Scientist: The target is the ubiquitin-like domain of mouse Ubiquitin D: SVRTCVVRSDQWRLMTFETTENDKVKKINEHIRSQTKVSVQDQILLLDSKILKPHRKLSSYGIDKETTIHLTLKVV

The starting antibody Fv, with residues numbered sequentially per chain and prefixed H: or L:, unlike the target's, is: VH: QVQLVQSGAEVKKPGASVKVSCKGSGYNFRLFNIHWVRQAPGQRLEWIGEILPYTGFAKYNQKFKGRVTLTVDISASTAYMELSSLRSEDTAVYYCARPSDSGGTEIVIWGQGTLVTVSS VL: DVVMTQSPLSLPVTPGEPASISCRSSQSLTILKRYTPLNWYLQKPGQSPQLLIYGASNRASGVPDRFSGSGSGTDFTLKISRVEAEDVGVYYCMQYLQLPDTFGQGTKVEIK

Predicted starting complex, target first:
Amino acid sequence: SVRTCVVRSDQWRLMTFETTENDKVKKINEHIRSQTKVSVQDQILLLDSKILKPHRKLSSYGIDKETTIHLTLKVV
Amino acid sequence: QVQLVQSGAEVKKPGASVKVSCKGSGYNFRLFNIHWVRQAPGQRLEWIGEILPYTGFAKYNQKFKGRVTLTVDISASTAYMELSSLRSEDTAVYYCARPSDSGGTEIVIWGQGTLVTVSS
Amino acid sequence: DVVMTQSPLSLPVTPGEPASISCRSSQSLTILKRYTPLNWYLQKPGQSPQLLIYGASNRASGVPDRFSGSGSGTDFTLKISRVEAEDVGVYYCMQYLQLPDTFGQGTKVEIK
Repeated sequence: SVRTCVVRSDQWRLMTFETTENDKVKKINEHIRSQTKVSVQDQILLLDSKILKPHRKLSSYGIDKETTIHLTLKVV
Repeated sequence: QVQLVQSGAEVKKPGASVKVSCKGSGYNFRLFNIHWVRQAPGQRLEWIGEILPYTGFAKYNQKFKGRVTLTVDISASTAYMELSSLRSEDTAVYYCARPSDSGGTEIVIWGQGTLVTVSS
Repeated sequence: DVVMTQSPLSLPVTPGEPASISCRSSQSLTILKRYTPLNWYLQKPGQSPQLLIYGASNRASGVPDRFSGSGSGTDFTLKISRVEAEDVGVYYCMQYLQLPDTFGQGTKVEIK
């Protein structure tokens, strides 16, 4: 199966997880929520300065088995 | 100049509790985890737990099960570690630490340490 | 818990010479080719620890290039290509693959 690495910014603990090519960004958001209790709406995921949208497939952003995605949190 | 400044040394008797503070300055306090690590004399560093001020969610080393509580006061930019039912082996320097602004790692910027001595 | 074992525990060195410190984990830390959750710290006498290497091989900001890290799986090495007097202190490896984070016993480096 296809794997995707998620390495968050140095504000928090590194997170990794397995995904497939049909998985959506939302799967990453939900994993982050389980590990931090940060709601999905407060999460900002970035790849190459592009904000990743939860409903889109990871493959639509070119995310493969060794892609780093950056997490930052919404500032109120 | 990011800083973590901890409360002063404490002397406690066995069975008491201690609460160590860690004030963060020079950054947005709620966005960065605070880790707690201790070092008993002549011993290795030991991870106690971490707390995310954004949510108040804490994770703990099971070794301290039921004896440690991590909290934050966001308005004061301060994290707290409370250790209860103190024993002589809890004598150690207690550190808070946070991740850096760059890189992909944790436990980078350290407070100065707080010596807690437990003696009868 | 993942047990981290360092060797040697004491390392007397001559200034200008290389030094090498070993760290072994009780479980593989390799989860991806690009990142291994293994850090090295130096605690100088009387000071808080400071980060030297993160992700097994990446130098932290401000750390001289004489420090290098390598390794994968369960076996990791910190090398100092040319030891200087300010390098004395206790070196620790730490894993952060799974909770709790755990440290090695430390390697005390001192000038002989």

Colleague: The structures and binding effects described here, though plausible, are computed rather than measured.

Scientist: Is H:E50Y/H:T55W/H:P99N predicted to improve on the starting design?

Colleague: No, it is a large step backward. Originally, H:Glu50 forms a salt bridge with Arg13, H:Thr55 hydrogen-bonds to the Thr36 backbone, and H:Pro99 rests against Gln11. The mutant has no reliable pose, so I cannot say which loss matters. The start remains the working design.

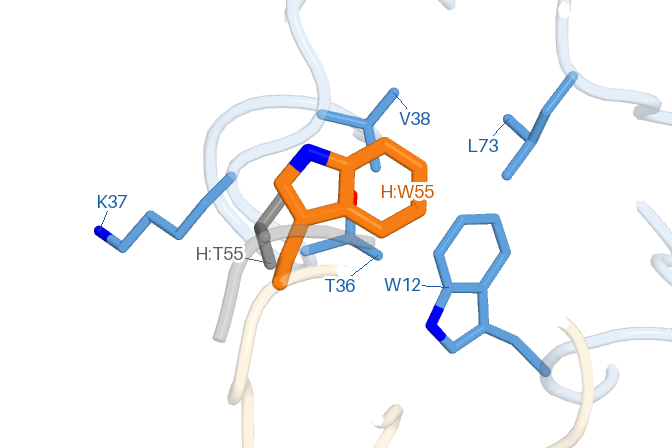
H:T55W near target Trp12, Thr36, Lys37 and Val38, with the old side chain gray, the new one orange and target residues blue. Here and below, any dashes link polar atoms that lie close in one sampled model; the text follows the consensus of the predictions, so the two can differ.

Scientist: How does H:D101G/H:S102R/L:L32N affect binding strength?

Colleague: Predicted strength increases, and this becomes the working design. H:Asp101 only grazes Asp10, whereas H:Gly101 makes a backbone-to-backbone hydrogen bond with it, and H:Arg102 comes just within reach. L:Asn32 exchanges leucine's packing on Thr16 for light contacts around Val6 and Thr68. A more flexible, less acidic loop may suit Asp10, though no mutation is isolated.

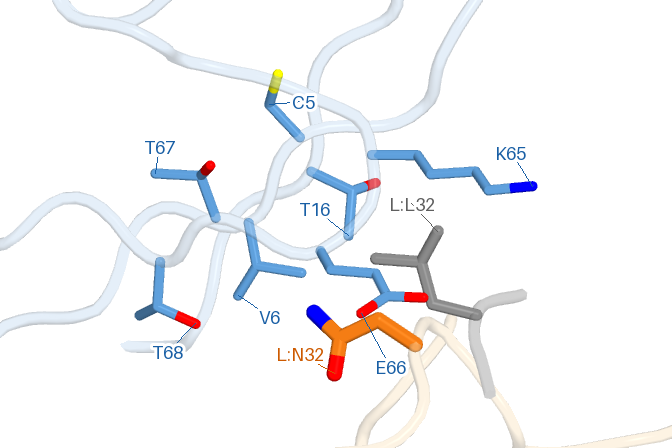
L:L32N with target Val6, Thr16 and Lys65 through Thr68.

Scientist: What is your verdict on L:Y96R/L:Q98E/L:D101E?

Colleague: Favourable; modelled binding goes up, and all three are kept. L:Arg96 packs against Arg13, which the tyrosine only brushes. L:Glu101 gives up aspartate's salt bridge to Arg13, and position L:98 stays off the target. Elsewhere, H:Leu31 gains a backbone bond to Gln11 as H:Asn33 loses one. Packing around Arg13 may matter more than pairing its charge.

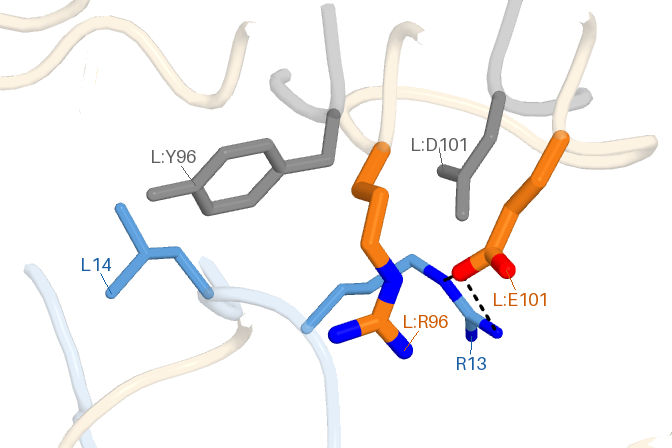
L:Y96R/L:D101E beside target Arg13 and Leu14.

Scientist: Is H:T55I/H:S100D/L:R34G expected to beat the working design?

Colleague: No, it falls far behind, with no dependable placement. In the working design, H:Thr55 lies against Val38, H:Ser100 has no lasting contact, and L:Arg34 hydrogen-bonds to Thr68. Glycine cannot supply that side-chain bond, which is one possible cause.

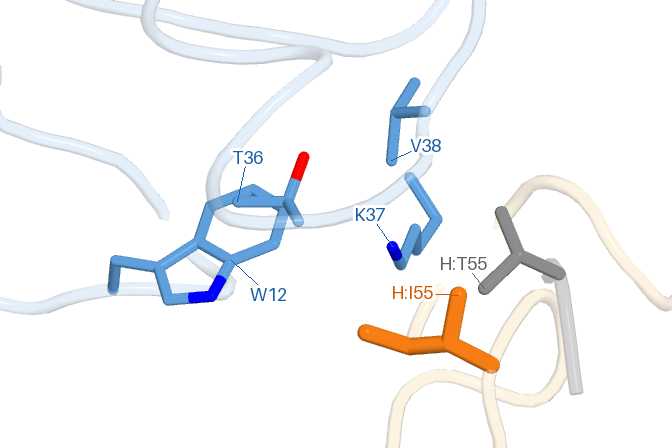
H:T55I near target Trp12, Thr36, Lys37 and Val38.

Scientist: What does H:N28L/L:R34L/L:L97T do to binding?

Colleague: Computed binding weakens sharply. L:Leu34 trades the Thr68 hydrogen bond for packing against Val6 and Glu66, while neighbouring L:Asn32 and L:Tyr35 lose their bonds to Thr4 and Thr68. Position H:28 still just skims Val75, and L:Thr97 loses a faint Arg13 contact. Hydrophobic contact seems a poor substitute for this polar network in CDR-L1.

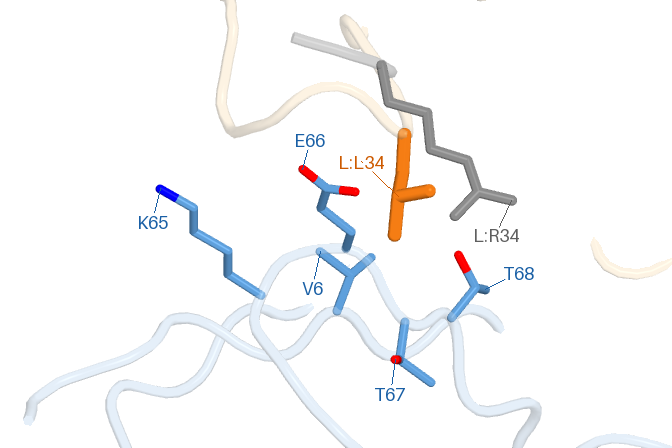
L:R34L with target Val6, Glu66 and Thr68.

Scientist: How would you judge H:T105Q/L:L97Y?

Colleague: Favourably; predicted binding rises, giving a new working design. H:Gln105 keeps threonine's packing on Leu14 but not on Arg13. L:Tyr97 bonds to Arg13 through its own backbone, where leucine hardly makes contact. L:Asn32 also gains packing on Val6. These gains may outweigh the contacts lost between H:Gly103 and Arg8 and between L:Ile31 and Thr16.

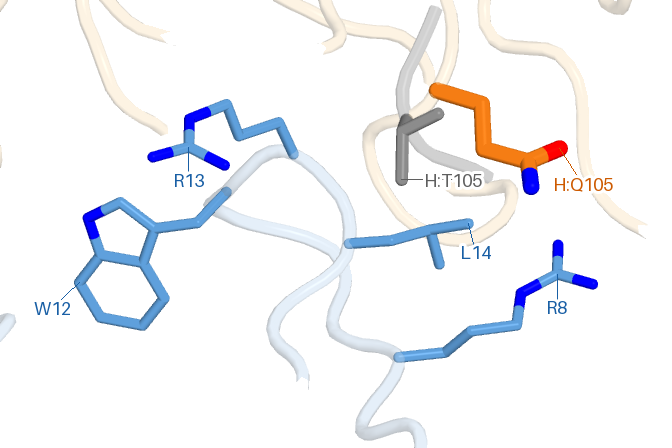
H:T105Q among target Arg8, Trp12, Arg13 and Leu14.

Scientist: Is H:Y54Q/H:P99H/L:I31S a predicted improvement?

Colleague: No, a major setback. H:Tyr54 packs against Asp42 and Leu73 and bonds to the Lys74 backbone, while glutamine offers only a hydrogen bond to Asp42. L:Ser31 loses isoleucine's packing on Leu14, and H:His99 is as marginal as the proline. Smaller polar groups probably leave both target leucines poorly covered.

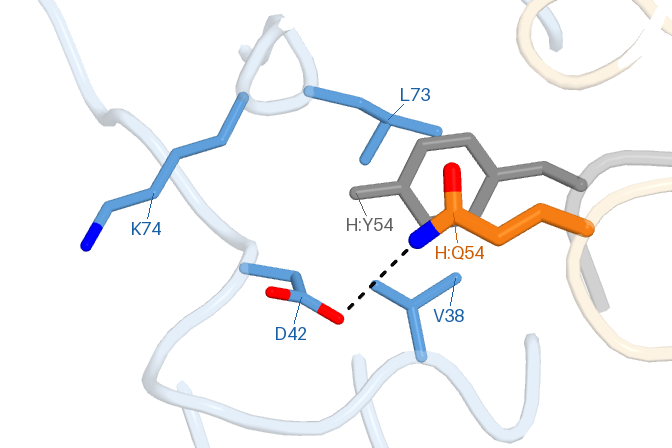
H:Y54Q with target Val38, Asp42, Leu73 and Lys74.

Scientist: What is the impact of H:N33V/H:G104F?

Colleague: Modelled binding strength decreases. H:Val33 retains asparagine's packing on Gln11 and adds Trp12. However, H:Phe104 loses glycine's backbone bond to Ser9, and H:Gln105 shifts from Leu14 to Trp12. Glycine may allow a loop shape that phenylalanine cannot easily adopt.

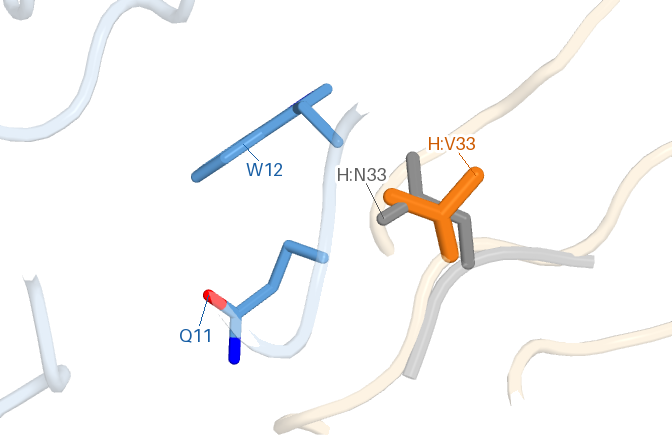
H:N33V beside target Gln11 and Trp12.

Scientist: And your verdict on H:N33A/H:G104F?

Colleague: Very unfavourable; expected binding drops far below the working design. H:Ala33 replaces packing on Gln11 with a backbone bond. The Ser9 bond disappears again, and so do those from H:Gly103 to Asp10 and H:Leu31 to Gln11. Only position H:33 differs from the previous mutant, so alongside H:Phe104 valine appears better tolerated than alanine, perhaps because it preserves the packing.

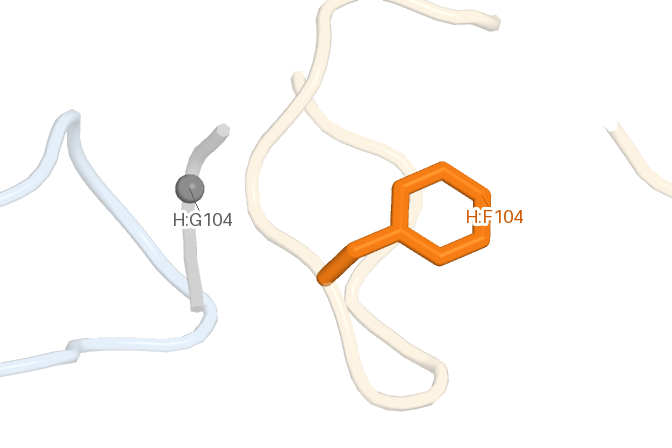
H:G104F, with the old binder laid onto the new pose and no target residue close enough to draw.

Scientist: Does H:F57V/H:G101A/L:Y35T come out ahead in the predictions?

Colleague: No, far behind. H:Val57 loses phenylalanine's contacts with Thr36 and Lys37. L:Tyr35 covers Val6 and Leu14 and bonds to Thr68, whereas threonine merely grazes Arg8 and Thr68. H:Ala101 loses a light touch on Asp10. The shorter side chains probably cannot span the gaps that the aromatic rings fill.

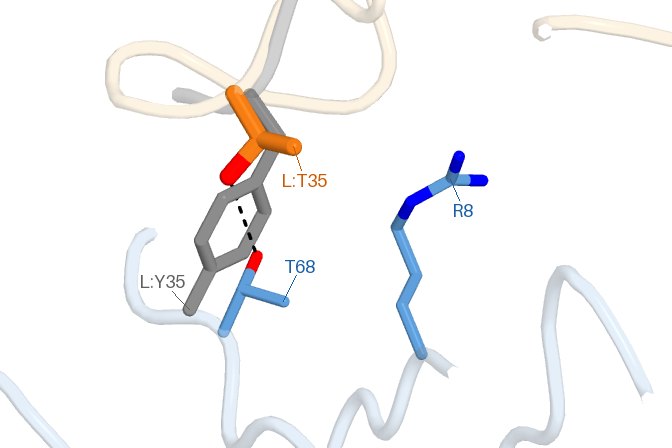
L:Y35T near target Arg8 and Thr68, with the old binder laid onto the new pose.

Scientist: How does binding respond to H:G101I/L:R96G/L:L99D?

Colleague: It is predicted to weaken greatly. H:Ile101 packs against Arg8 and His70 instead of skimming Asp10, and L:Gly96 loses arginine's packing on Arg13. L:Asp99 keeps leucine's contact with Arg13 and forms a salt bridge to it, and H:Glu50 and L:Glu101 bridge to it too. Those bridges apparently cannot offset the losses, which include backbone bonds to Asp10 and Gln11.

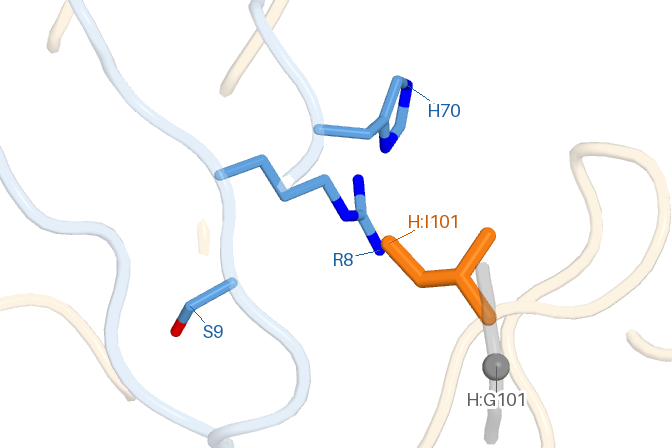
H:G101I near target Arg8, Ser9 and His70, with the old binder laid onto the new pose.

Scientist: How do you rate H:F57S/H:G103M/H:G104L?

Colleague: Unfavourably; computed binding falls steeply, and no convincing pose emerges. The mutations remove the ring lying against Thr36 and Lys37 and both glycines whose backbones bond to Asp10 and Ser9. Added bulk might distort CDR-H3, but that cannot be separated from losing the ring.

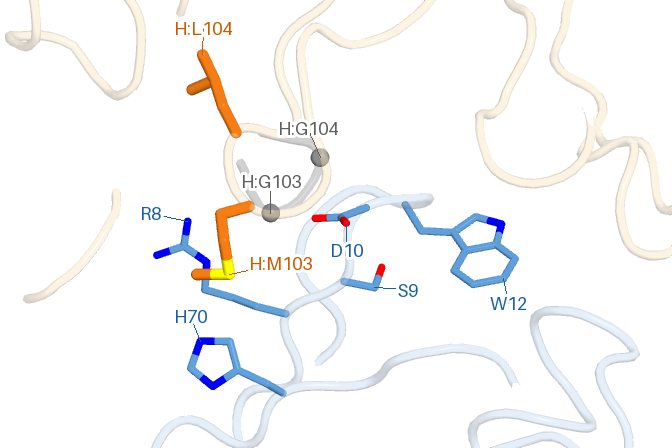
H:G103M/H:G104L near target Arg8, Ser9 and Asp10, with the mutant laid onto the earlier design's pose.

Scientist: Is H:L52W/H:K59Q/H:G101H predicted to be a step forward?

Colleague: No, a long step back. In the working design, H:Leu52 sits against Trp12, H:Lys59 bonds to the Gln35 backbone, and H:Gly101 brushes Asp10. The new rings could crowd the site, and glutamine might fall short of Gln35, but the mutant's placement is too uncertain to tell.

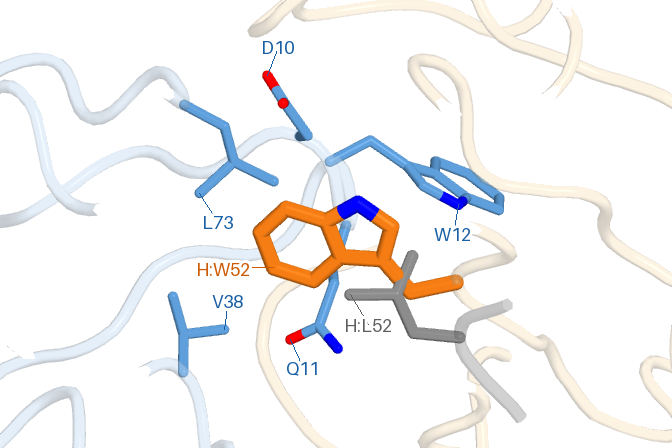
H:L52W with target Gln11, Trp12, Val38 and Leu73.

Scientist: What effect does H:N33L/H:E50R/H:G104K have?

Colleague: Predicted binding decreases severely. Beforehand, H:Asn33 packs against Gln11, H:Glu50 only skirts Gln11 and Trp12, and H:Gly104 bonds to Ser9. With no trustworthy pose for the mutant, I can only suggest that long, positive side chains fit poorly against a stretch flanked by Arg8 and Arg13.

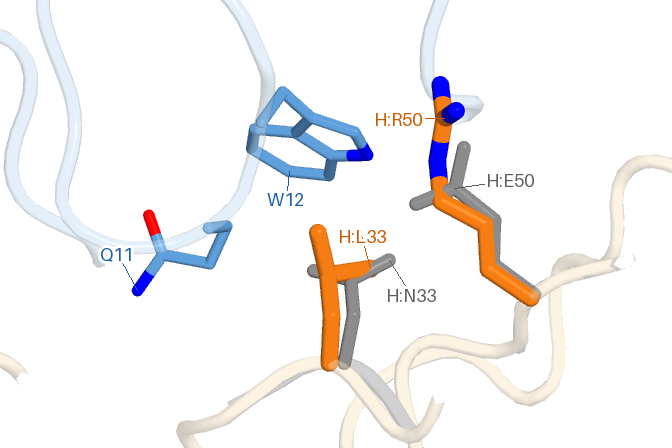
H:E50R/H:N33L near target Gln11 and Trp12, with the mutant laid onto the earlier design's pose.

Scientist: What verdict does H:L52F/H:G101W/L:P37F get?

Colleague: Unfavourable; modelled binding goes far down, again without a settled pose. Aromatics replace the leucine against Trp12, the glycine near Asp10, and a proline with no stable target contact. Crowding or altered loop shapes are plausible, but the contacts do not identify a cause.

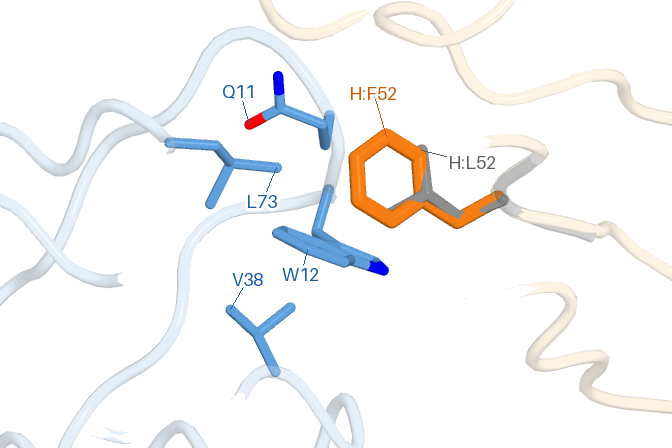
H:L52F near target Trp12, Val38 and Leu73, with the mutant laid onto the earlier design's pose.

Scientist: Is H:L31K/L:Y97Q/L:L99Q expected to improve on the working design?

Colleague: No, it is a step backward. H:Lys31 keeps the backbone bond to Gln11 and adds a bond to the Leu73 backbone. L:Gln97 retains the backbone bond to Arg13, and L:Gln99 still packs against it. The contacts do not explain this decline.

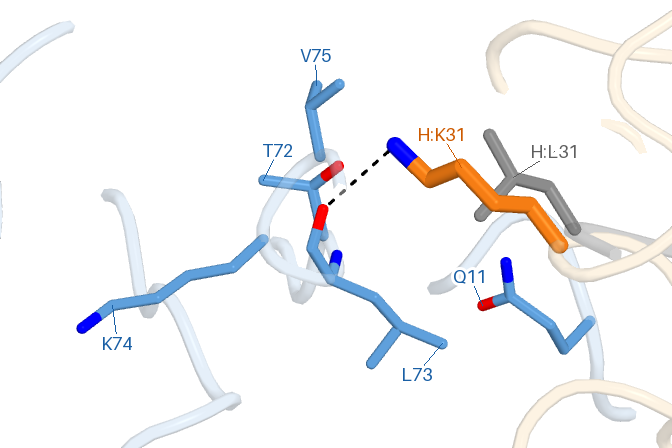
H:L31K with target Gln11, Leu73 and Lys74.

Scientist: Which design is best overall?

Colleague: The one carrying H:D101G/H:S102R/H:T105Q and L:L32N/L:Y96R/L:L97Y/L:Q98E/L:D101E. It is predicted to bind far better than the start, with a confidently modelled interface: VH: QVQLVQSGAEVKKPGASVKVSCKGSGYNFRLFNIHWVRQAPGQRLEWIGEILPYTGFAKYNQKFKGRVTLTVDISASTAYMELSSLRSEDTAVYYCARPSGRGGQEIVIWGQGTLVTVSS VL: DVVMTQSPLSLPVTPGEPASISCRSSQSLTINKRYTPLNWYLQKPGQSPQLLIYGASNRASGVPDRFSGSGSGTDFTLKISRVEAEDVGVYYCMQRYELPETFGQGTKVEIK

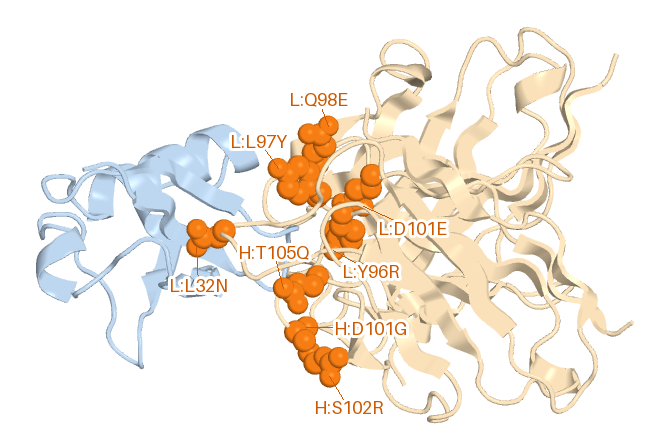
The whole final complex, with the target pale blue, the binder pale orange and side chains that differ from the start as orange spheres.

Scientist: What does this target want from a binder?

Colleague: The predictions favour backbone hydrogen bonds along its Ser9 to Arg13 loop, supplied by H:Gly103, H:Gly104, H:Leu31 and L:Tyr97, with glycine also at H:101. Packing surrounds these bonds: H:Asn33 on Gln11, aliphatic H:Leu52 on Trp12, L:Arg96 and L:Leu99 on Arg13, and H:Gln105 and L:Ile31 on Leu14.

On one flank, they favour aromatics at H:54 for Leu73 and at H:57 for Thr36 and Lys37, with small H:Thr55 against Val38 and long H:Lys59 reaching Gln35. On the other, they favour hydrogen-bonding side chains, L:Asn32, L:Arg34 and L:Tyr35, facing Lys65 through Thr68.

They disfavour bulk at the CDR-H3 glycines or H:52, shrinking the contacting aromatics, and trading packing and backbone bonds for Arg13 salt bridges. Because the mutations come in groups, these preferences for individual positions remain inferences.